# Designing a minibinder against FliW

A phenylalanine on a short helix, flanked by valines and acidic loops, marks the target site on FliW, a flagellar assembly factor from Bacillota. The binder is a three-helix protein of 64 residues. All structures and outcomes here are computed, and none has been measured.

Target sequence: MKVKTKFHDEIEVGADEIIYFSHGLPGFETDQEYIYLHSEDSVFGCLQSCQQTETAFIVVSPFVVCPDYDFQLPEAKQEKLGLTKLEEVLVLAIVTIPPGKPEEATVNLQAPIVINTKAKKGAQLILCESGYPLRCKLWAQPTAESVAATK

Starting binder: GINFEDLIEIIFGSKSIKDQIRFLRKMKERLERAKKRGREKFGRQLEEILKAIDKRLEKLLKKQ

Predicted complex (target, then binder):
Amino acid sequence: MKVKTKFHDEIEVGADEIIYFSHGLPGFETDQEYIYLHSEDSVFGCLQSCQQTETAFIVVSPFVVCPDYDFQLPEAKQEKLGLTKLEEVLVLAIVTIPPGKPEEATVNLQAPIVINTKAKKGAQLILCESGYPLRCKLWAQPTAESVAATK
Amino acid sequence: GINFEDLIEIIFGSKSIKDQIRFLRKMKERLERAKKRGREKFGRQLEEILKAIDKRLEKLLKKQ
Repeated sequence: MKVKTKFHDEIEVGADEIIYFSHGLPGFETDQEYIYLHSEDSVFGCLQSCQQTETAFIVVSPFVVCPDYDFQLPEAKQEKLGLTKLEEVLVLAIVTIPPGKPEEATVNLQAPIVINTKAKKGAQLILCESGYPLRCKLWAQPTAESVAATK
Repeated sequence: GINFEDLIEIIFGSKSIKDQIRFLRKMKERLERAKKRGREKFGRQLEEILKAIDKRLEKLLKKQ
């Protein structure tokens, strides 16, 4: 089918490329069908709603800003996603770019999106008590973190 | 509208090519250390990220 996208114009999409979000994404709960657009030479991608052209999220692997990023995926959630191994999961974090200020882009590490790329099922988690920030600066320098680690 | 590749260039273009290369090399080093610490959880995704970083670095070095 053809999908009008926010950032990639109109594209042809096979049924096997559609990722199902049974509860949608927060604020977009009625949009349940997404495609994941990415290229092999970029750490960024896009989750595009198949139902609404203007609903699209820029995403990045959270490991780009936090190499030790980790969380527990509850067994009930693993079952709903059809996961048999955690290696099957793709973990993404939403990037927010303030209009006209790309240098101030942030990554939401508190609410990762997890996708079973084999079963084509996804969900967003909320890591409320993890200590991970909602707005981690994409361009933050790890040097300050290295100094802080001496305490 | 803006196509996705142009959006990626806008995100990275907030930094000079030299700063982008420095950022990506530093990121690669941190990810390689995390991988060496025996991180089996998400190991396949870390490998794909490292490959993507290498391809992006190749592109940037050709622009210099």

Each mutant alters the running best, initially the starting binder, and its changes carry forward only if it takes over that role.

## 1. E5Q + L31M

Binder E5 sits near the like-charged target D41, while L31 rests on target F63 and P67. What happens when both change?

Computed binding goes down. Q5 has no steady partner, and M31 trades target P67 for V64. Either change could be responsible.

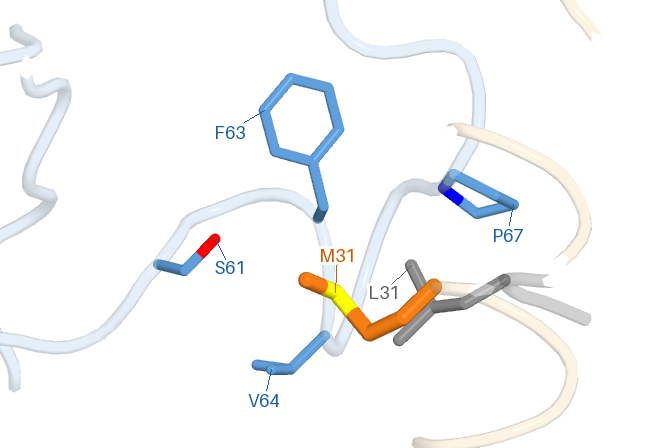
L31M near target F63, V64 and P67, with the old side chain gray, the new one orange and target residues blue. Dashes in these pictures mark polar contacts in a single prediction; the text goes by what most predictions agree on, which may be fewer bonds.

## 2. M27Q

Binder M27 lies against target V64. How does a polar side chain fare there?

Predicted affinity is higher, and M27Q enters the running best. Q27 still touches V64, so local contacts do not explain the gain. Farther away, binder F4 shifts from target F7 and F44 to L37 and H38.

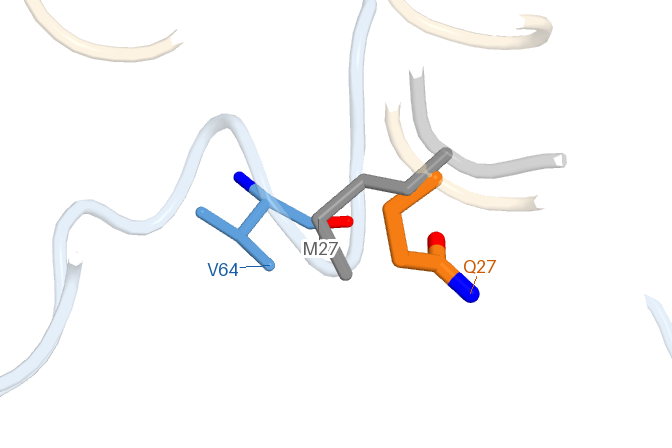
M27Q beside target V64.

## 3. Q45N

Binder Q45 touches target F63, L90 and V91 and hydrogen-bonds to the V91 backbone. Does one methylene matter?

The modelled interface deteriorates sharply. N45 holds no steady contact, probably because its amide cannot reach. Binder F4 also returns to target F7.

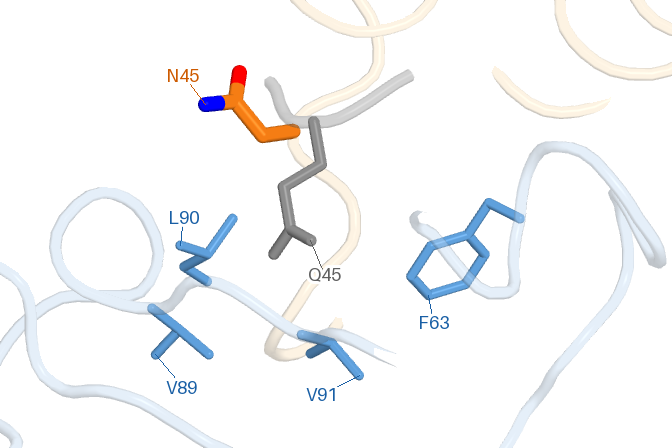
Q45N with target F63, V89, L90 and V91.

## 4. K15Y

Binder K15 leans on target W139. What does an aromatic ring do in this loop?

The calculation strongly disfavors it. Y15 keeps W139 and adds target E103, which hardly explains the loss, though binder F4 again moves to target F7.

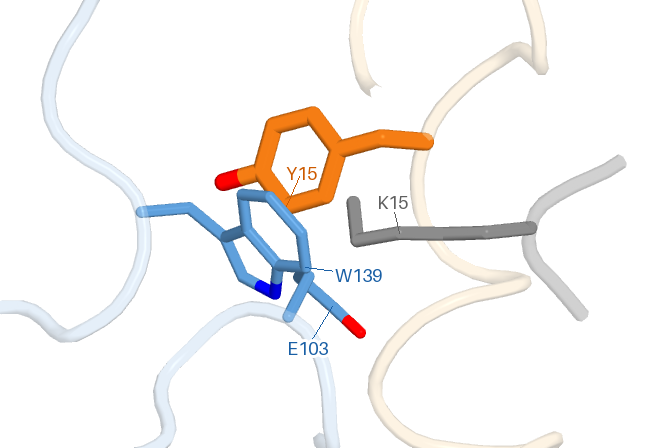
K15Y with target E103 and W139.

## 5. K41V

Binder K41 forms a salt bridge with target D70, hydrogen-bonds to the F71 backbone and touches L86. Can valine stand in?

Predicted affinity is lower. V41 retains only L86, suggesting that the polar contacts matter.

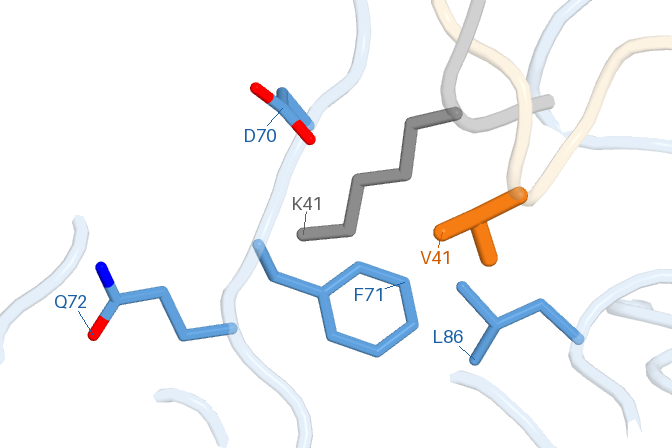
K41V with target D70, F71 and L86.

## 6. R56K

Binder R56 engages target D41 through a salt bridge and a bond to its backbone. Is lysine equivalent?

This mutant is expected to be a weaker binder. K56 only grazes D41, so arginine's reach and extra hydrogen-bond donors probably count alongside its charge.

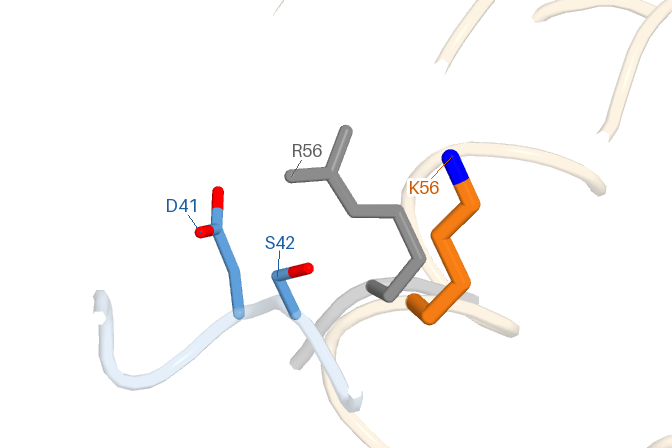
R56K with target D41 and S42.

## 7. F23W

Binder F23 contacts target W139. What follows from enlarging the ring?

The modelled interface improves, and F23W joins the running best. W23 spans target F44, V64, L138 and W139 and hydrogen-bonds to the L138 backbone. The indole likely fills this hydrophobic patch better while supplying a donor that phenylalanine lacks.

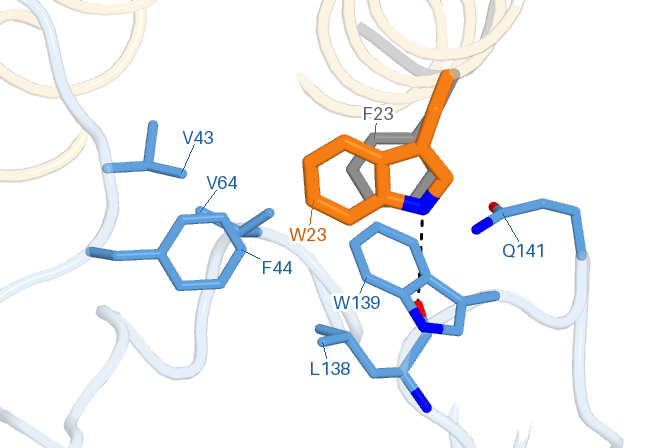
F23W with target F44, V64, L138 and W139.

## 8. K41R

Binder K41 still meets target D70, F71 and L86. How does arginine compare?

Computed binding is about the same, and lysine stays. R41 preserves the salt bridge, backbone bond and L86 contact, apparently doing the same job.

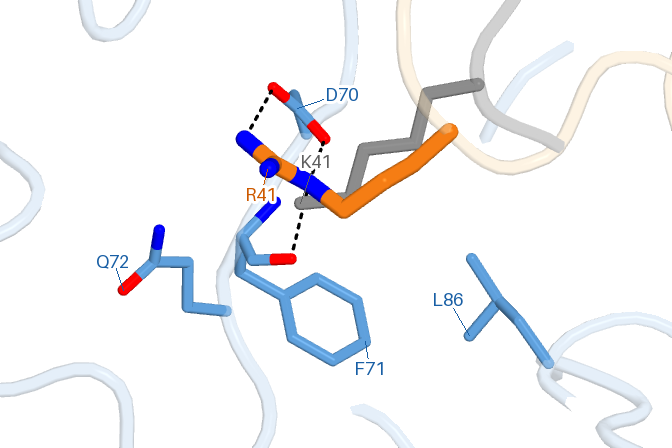
K41R with target D70, F71 and L86.

## 9. F4W + L31A

Binder F4 lies on target L37, H38 and S39, and binder L31 on target F63 and P67. What if one grows and the other shrinks?

Predicted affinity is far lower. W4 settles elsewhere, around target F7, H8 and F44, while A31 loses F63 and scarcely reaches P67. Both the relocation and the lost packing are plausible causes.

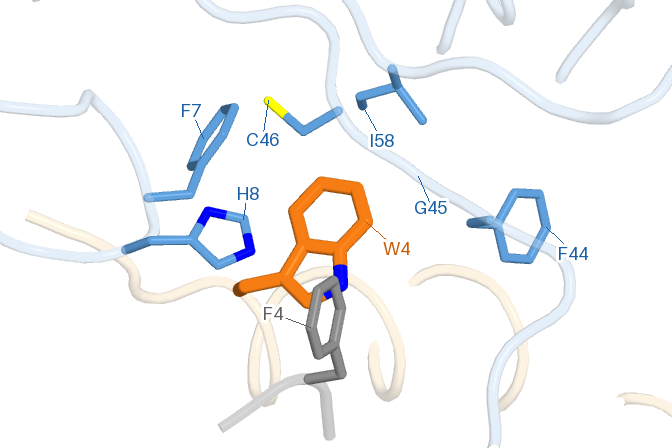
F4W with target F7, H8, F44 and I58, the old binder laid onto the new pose.

## 10. F42Y

Binder F42 nestles among target F63, F71, L86 and V91. What does a hydroxyl do here?

The mutant is disfavored by the calculation. Y42 hydrogen-bonds to target D70 but loses F71 and L86, and the new bond probably fails to repay that packing.

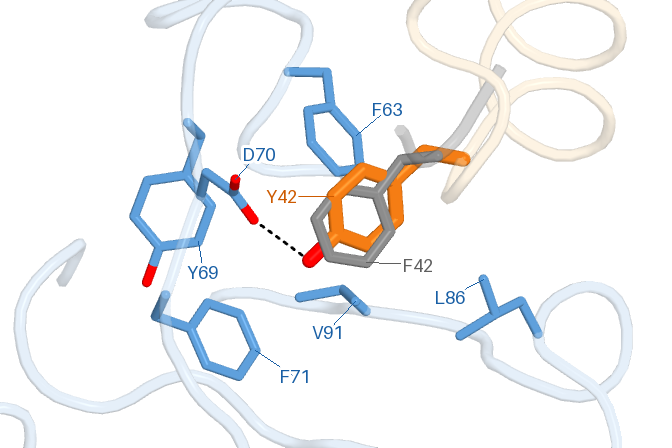
F42Y with target F63, D70, F71, L86 and V91.

## 11. L7Y + R30M

Binder L7 touches target F7, H8, G45 and I58. Binder R30 rests on target P67 and hydrogen-bonds to Q141 and the V65 backbone. What comes of replacing both?

Computed binding drops steeply. The binder cannot be placed reliably, so its new contacts are unknown. Crowding by tyrosine or loss of arginine's bonds might be the cause.

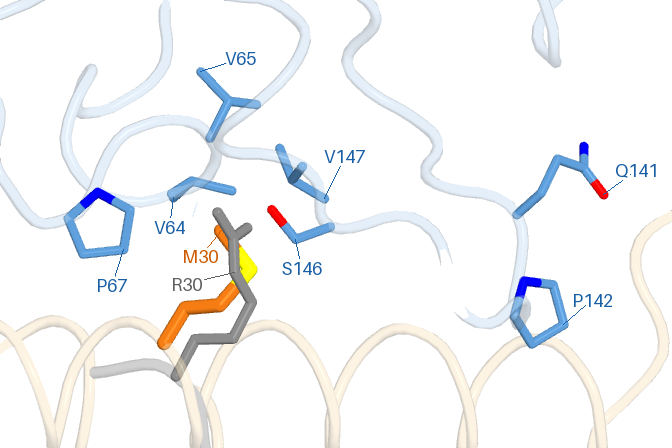
R30M with target V65, P67 and Q141.

## 12. I8Y

Binder I8 just brushes target S42 and F44. Does a larger side chain make a difference?

Predicted affinity hardly moves, and isoleucine remains. Y8 sits more fully against both residues, but binder L7 loses target F7, perhaps offsetting any gain.

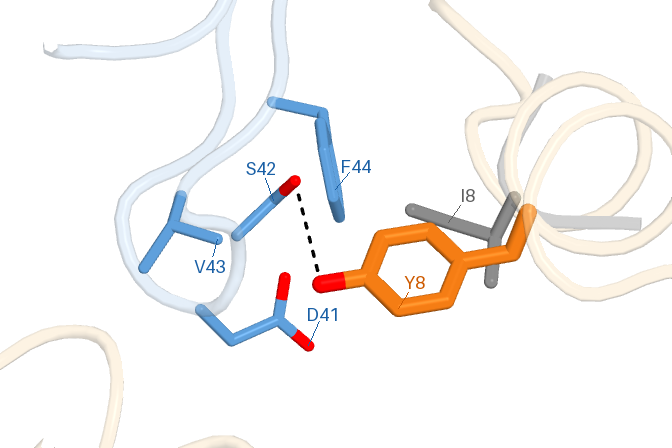
I8Y with target S42 and F44.

## 13. F4L + F42W

Binder F4 meets target L37, H38 and S39, while binder F42 meets target F63, F71, L86 and V91. How does exchanging both phenylalanines turn out?

The pair is favored by the calculation, and both changes pass into the running best. L4 keeps its partners and adds target H8. W42 hydrogen-bonds to target D70, as tyrosine did, yet retains F71 and L86. Bonding without sacrificing packing may help, but neither change is tested alone.

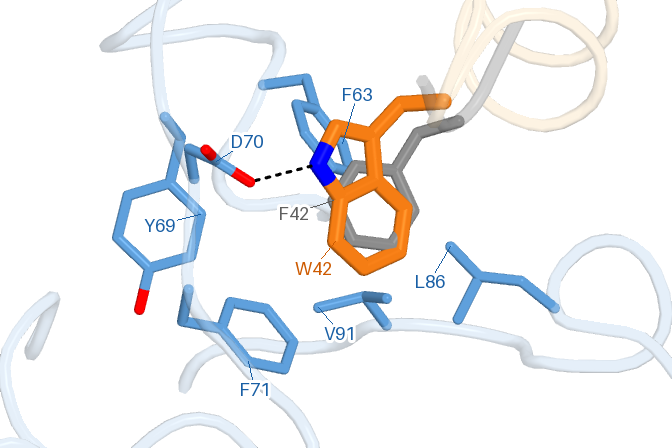
F42W with target F63, D70, F71, L86 and V91.

## 14. A52H

Binder A52 skims the target loop from E40 to V43. What does histidine bring?

The modelled interface is no better or worse, so alanine stays. H52 contacts target E40 and S42 and hydrogen-bonds to the S39 and S42 backbones. The cost of stripping water from these polar groups may cancel the benefit.

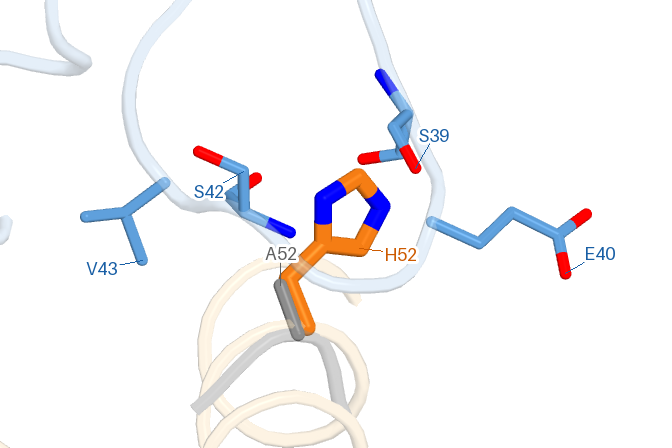
A52H with target S39, E40, S42 and V43.

## 15. R39K

Binder R39 touches target D68 and hydrogen-bonds to the P67 and Y69 backbones. Can lysine take its place?

Computed binding holds level, and arginine is retained. K39 has no lasting contact, which suggests that these bonds contribute little overall.

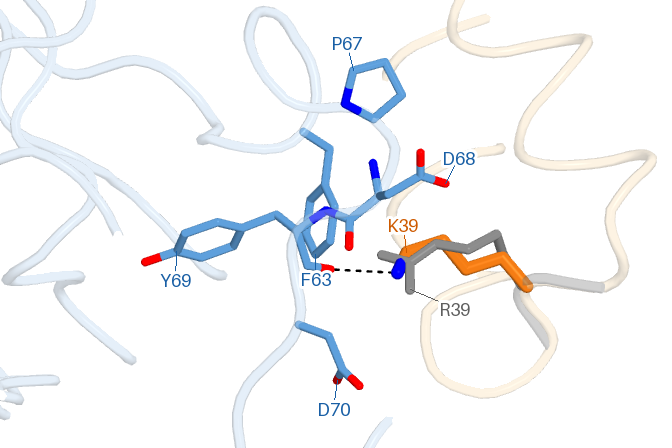
R39K with target P67, D68 and Y69.

## 16. L4M + K41R

Binder L4 contacts target H8, L37, H38 and S39, and binder K41 engages target D70, F71 and L86. What do two conservative changes do together?

The calculation has no clear preference, leaving the running best unchanged. M4 swaps target H8 for G45. R41 loses the F71 bond but keeps the D70 salt bridge, possibly the more important of the two.

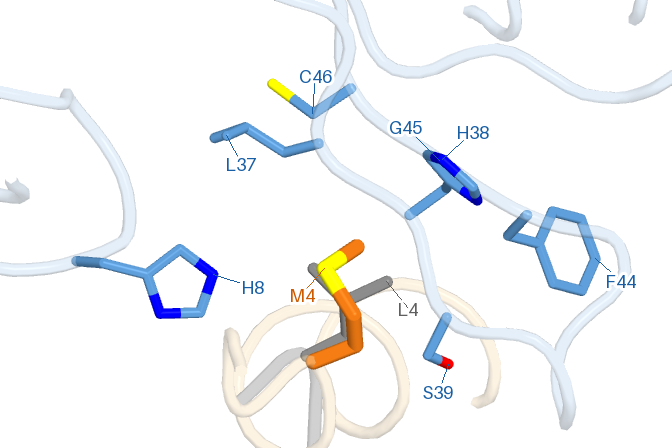
L4M with target H8, L37, H38, S39 and G45.

## 17. Q45R

Binder Q45 now touches target F63 and hydrogen-bonds to the L86 and V89 backbones. How does a longer, charged residue fare?

It is expected to bind about equally well, and glutamine stays. R45 keeps F63 and bonds to the target backbone at E87 and V89. Given the asparagine result, reach seems to matter more than charge.

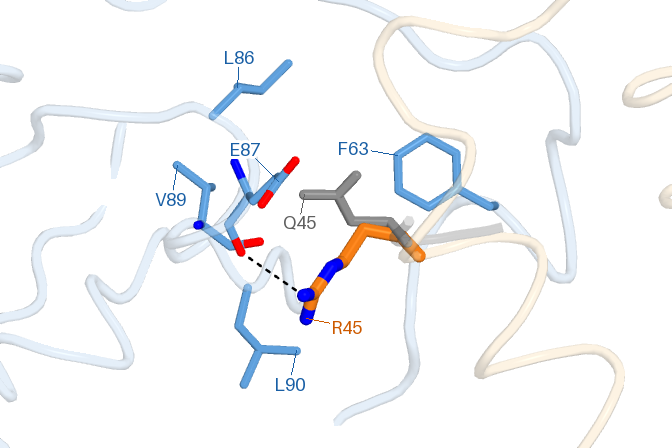
Q45R with target F63, E87 and V89.

## The overall best

The best design carries F4L + F23W + M27Q + F42W. Its predicted affinity is far higher than the starting binder's, and its interface is modelled with confidence.

Final binder: GINLEDLIEIIFGSKSIKDQIRWLRKQKERLERAKKRGREKWGRQLEEILKAIDKRLEKLLKKQ

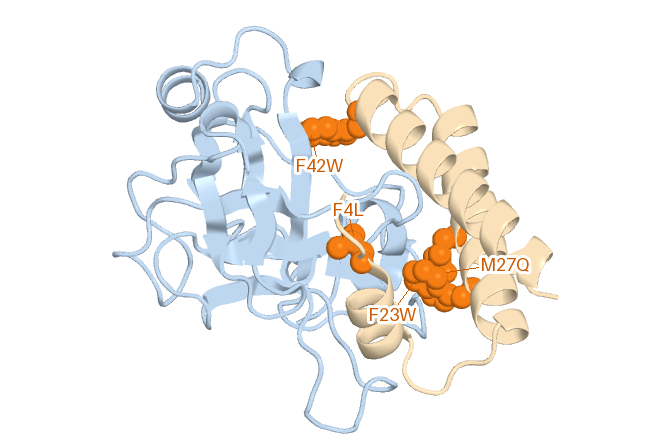
The final complex, with the target pale blue, the binder pale orange and side chains that differ from the start as orange spheres.

## What FliW wants from a binder

The predictions favor large rings that both pack and donate a hydrogen bond. Binder W23, against target F44, V64, L138 and W139, is the clearest case. Binder W42 plays a similar part around target F63, F71 and D70, although its gain is seen only together with L4. Binder L31, L46 and I49 add aliphatic cover to target F63, and glutamine is preferred to methionine at binder position 27.

Around this core, the calculation favors long polar side chains on the binder: lysine or arginine at 41 for target D70, arginine at 56 for target D41, and glutamine or arginine at 45 for the backbone near target V89. Binder positions 8, 39 and 52 tolerate the replacements tried, so added contacts need not raise predicted affinity.

The predictions argue against shortening binder residues 41, 45 or 56, and against tyrosine at 15 or 42. Changes to binder L7, R30 and L31 also call for caution, though they are disfavored only in mutants with a second change. Finally, watch the whole pose: many disfavored mutants return binder residue 4 to target F7, a recurring sign but not an established cause.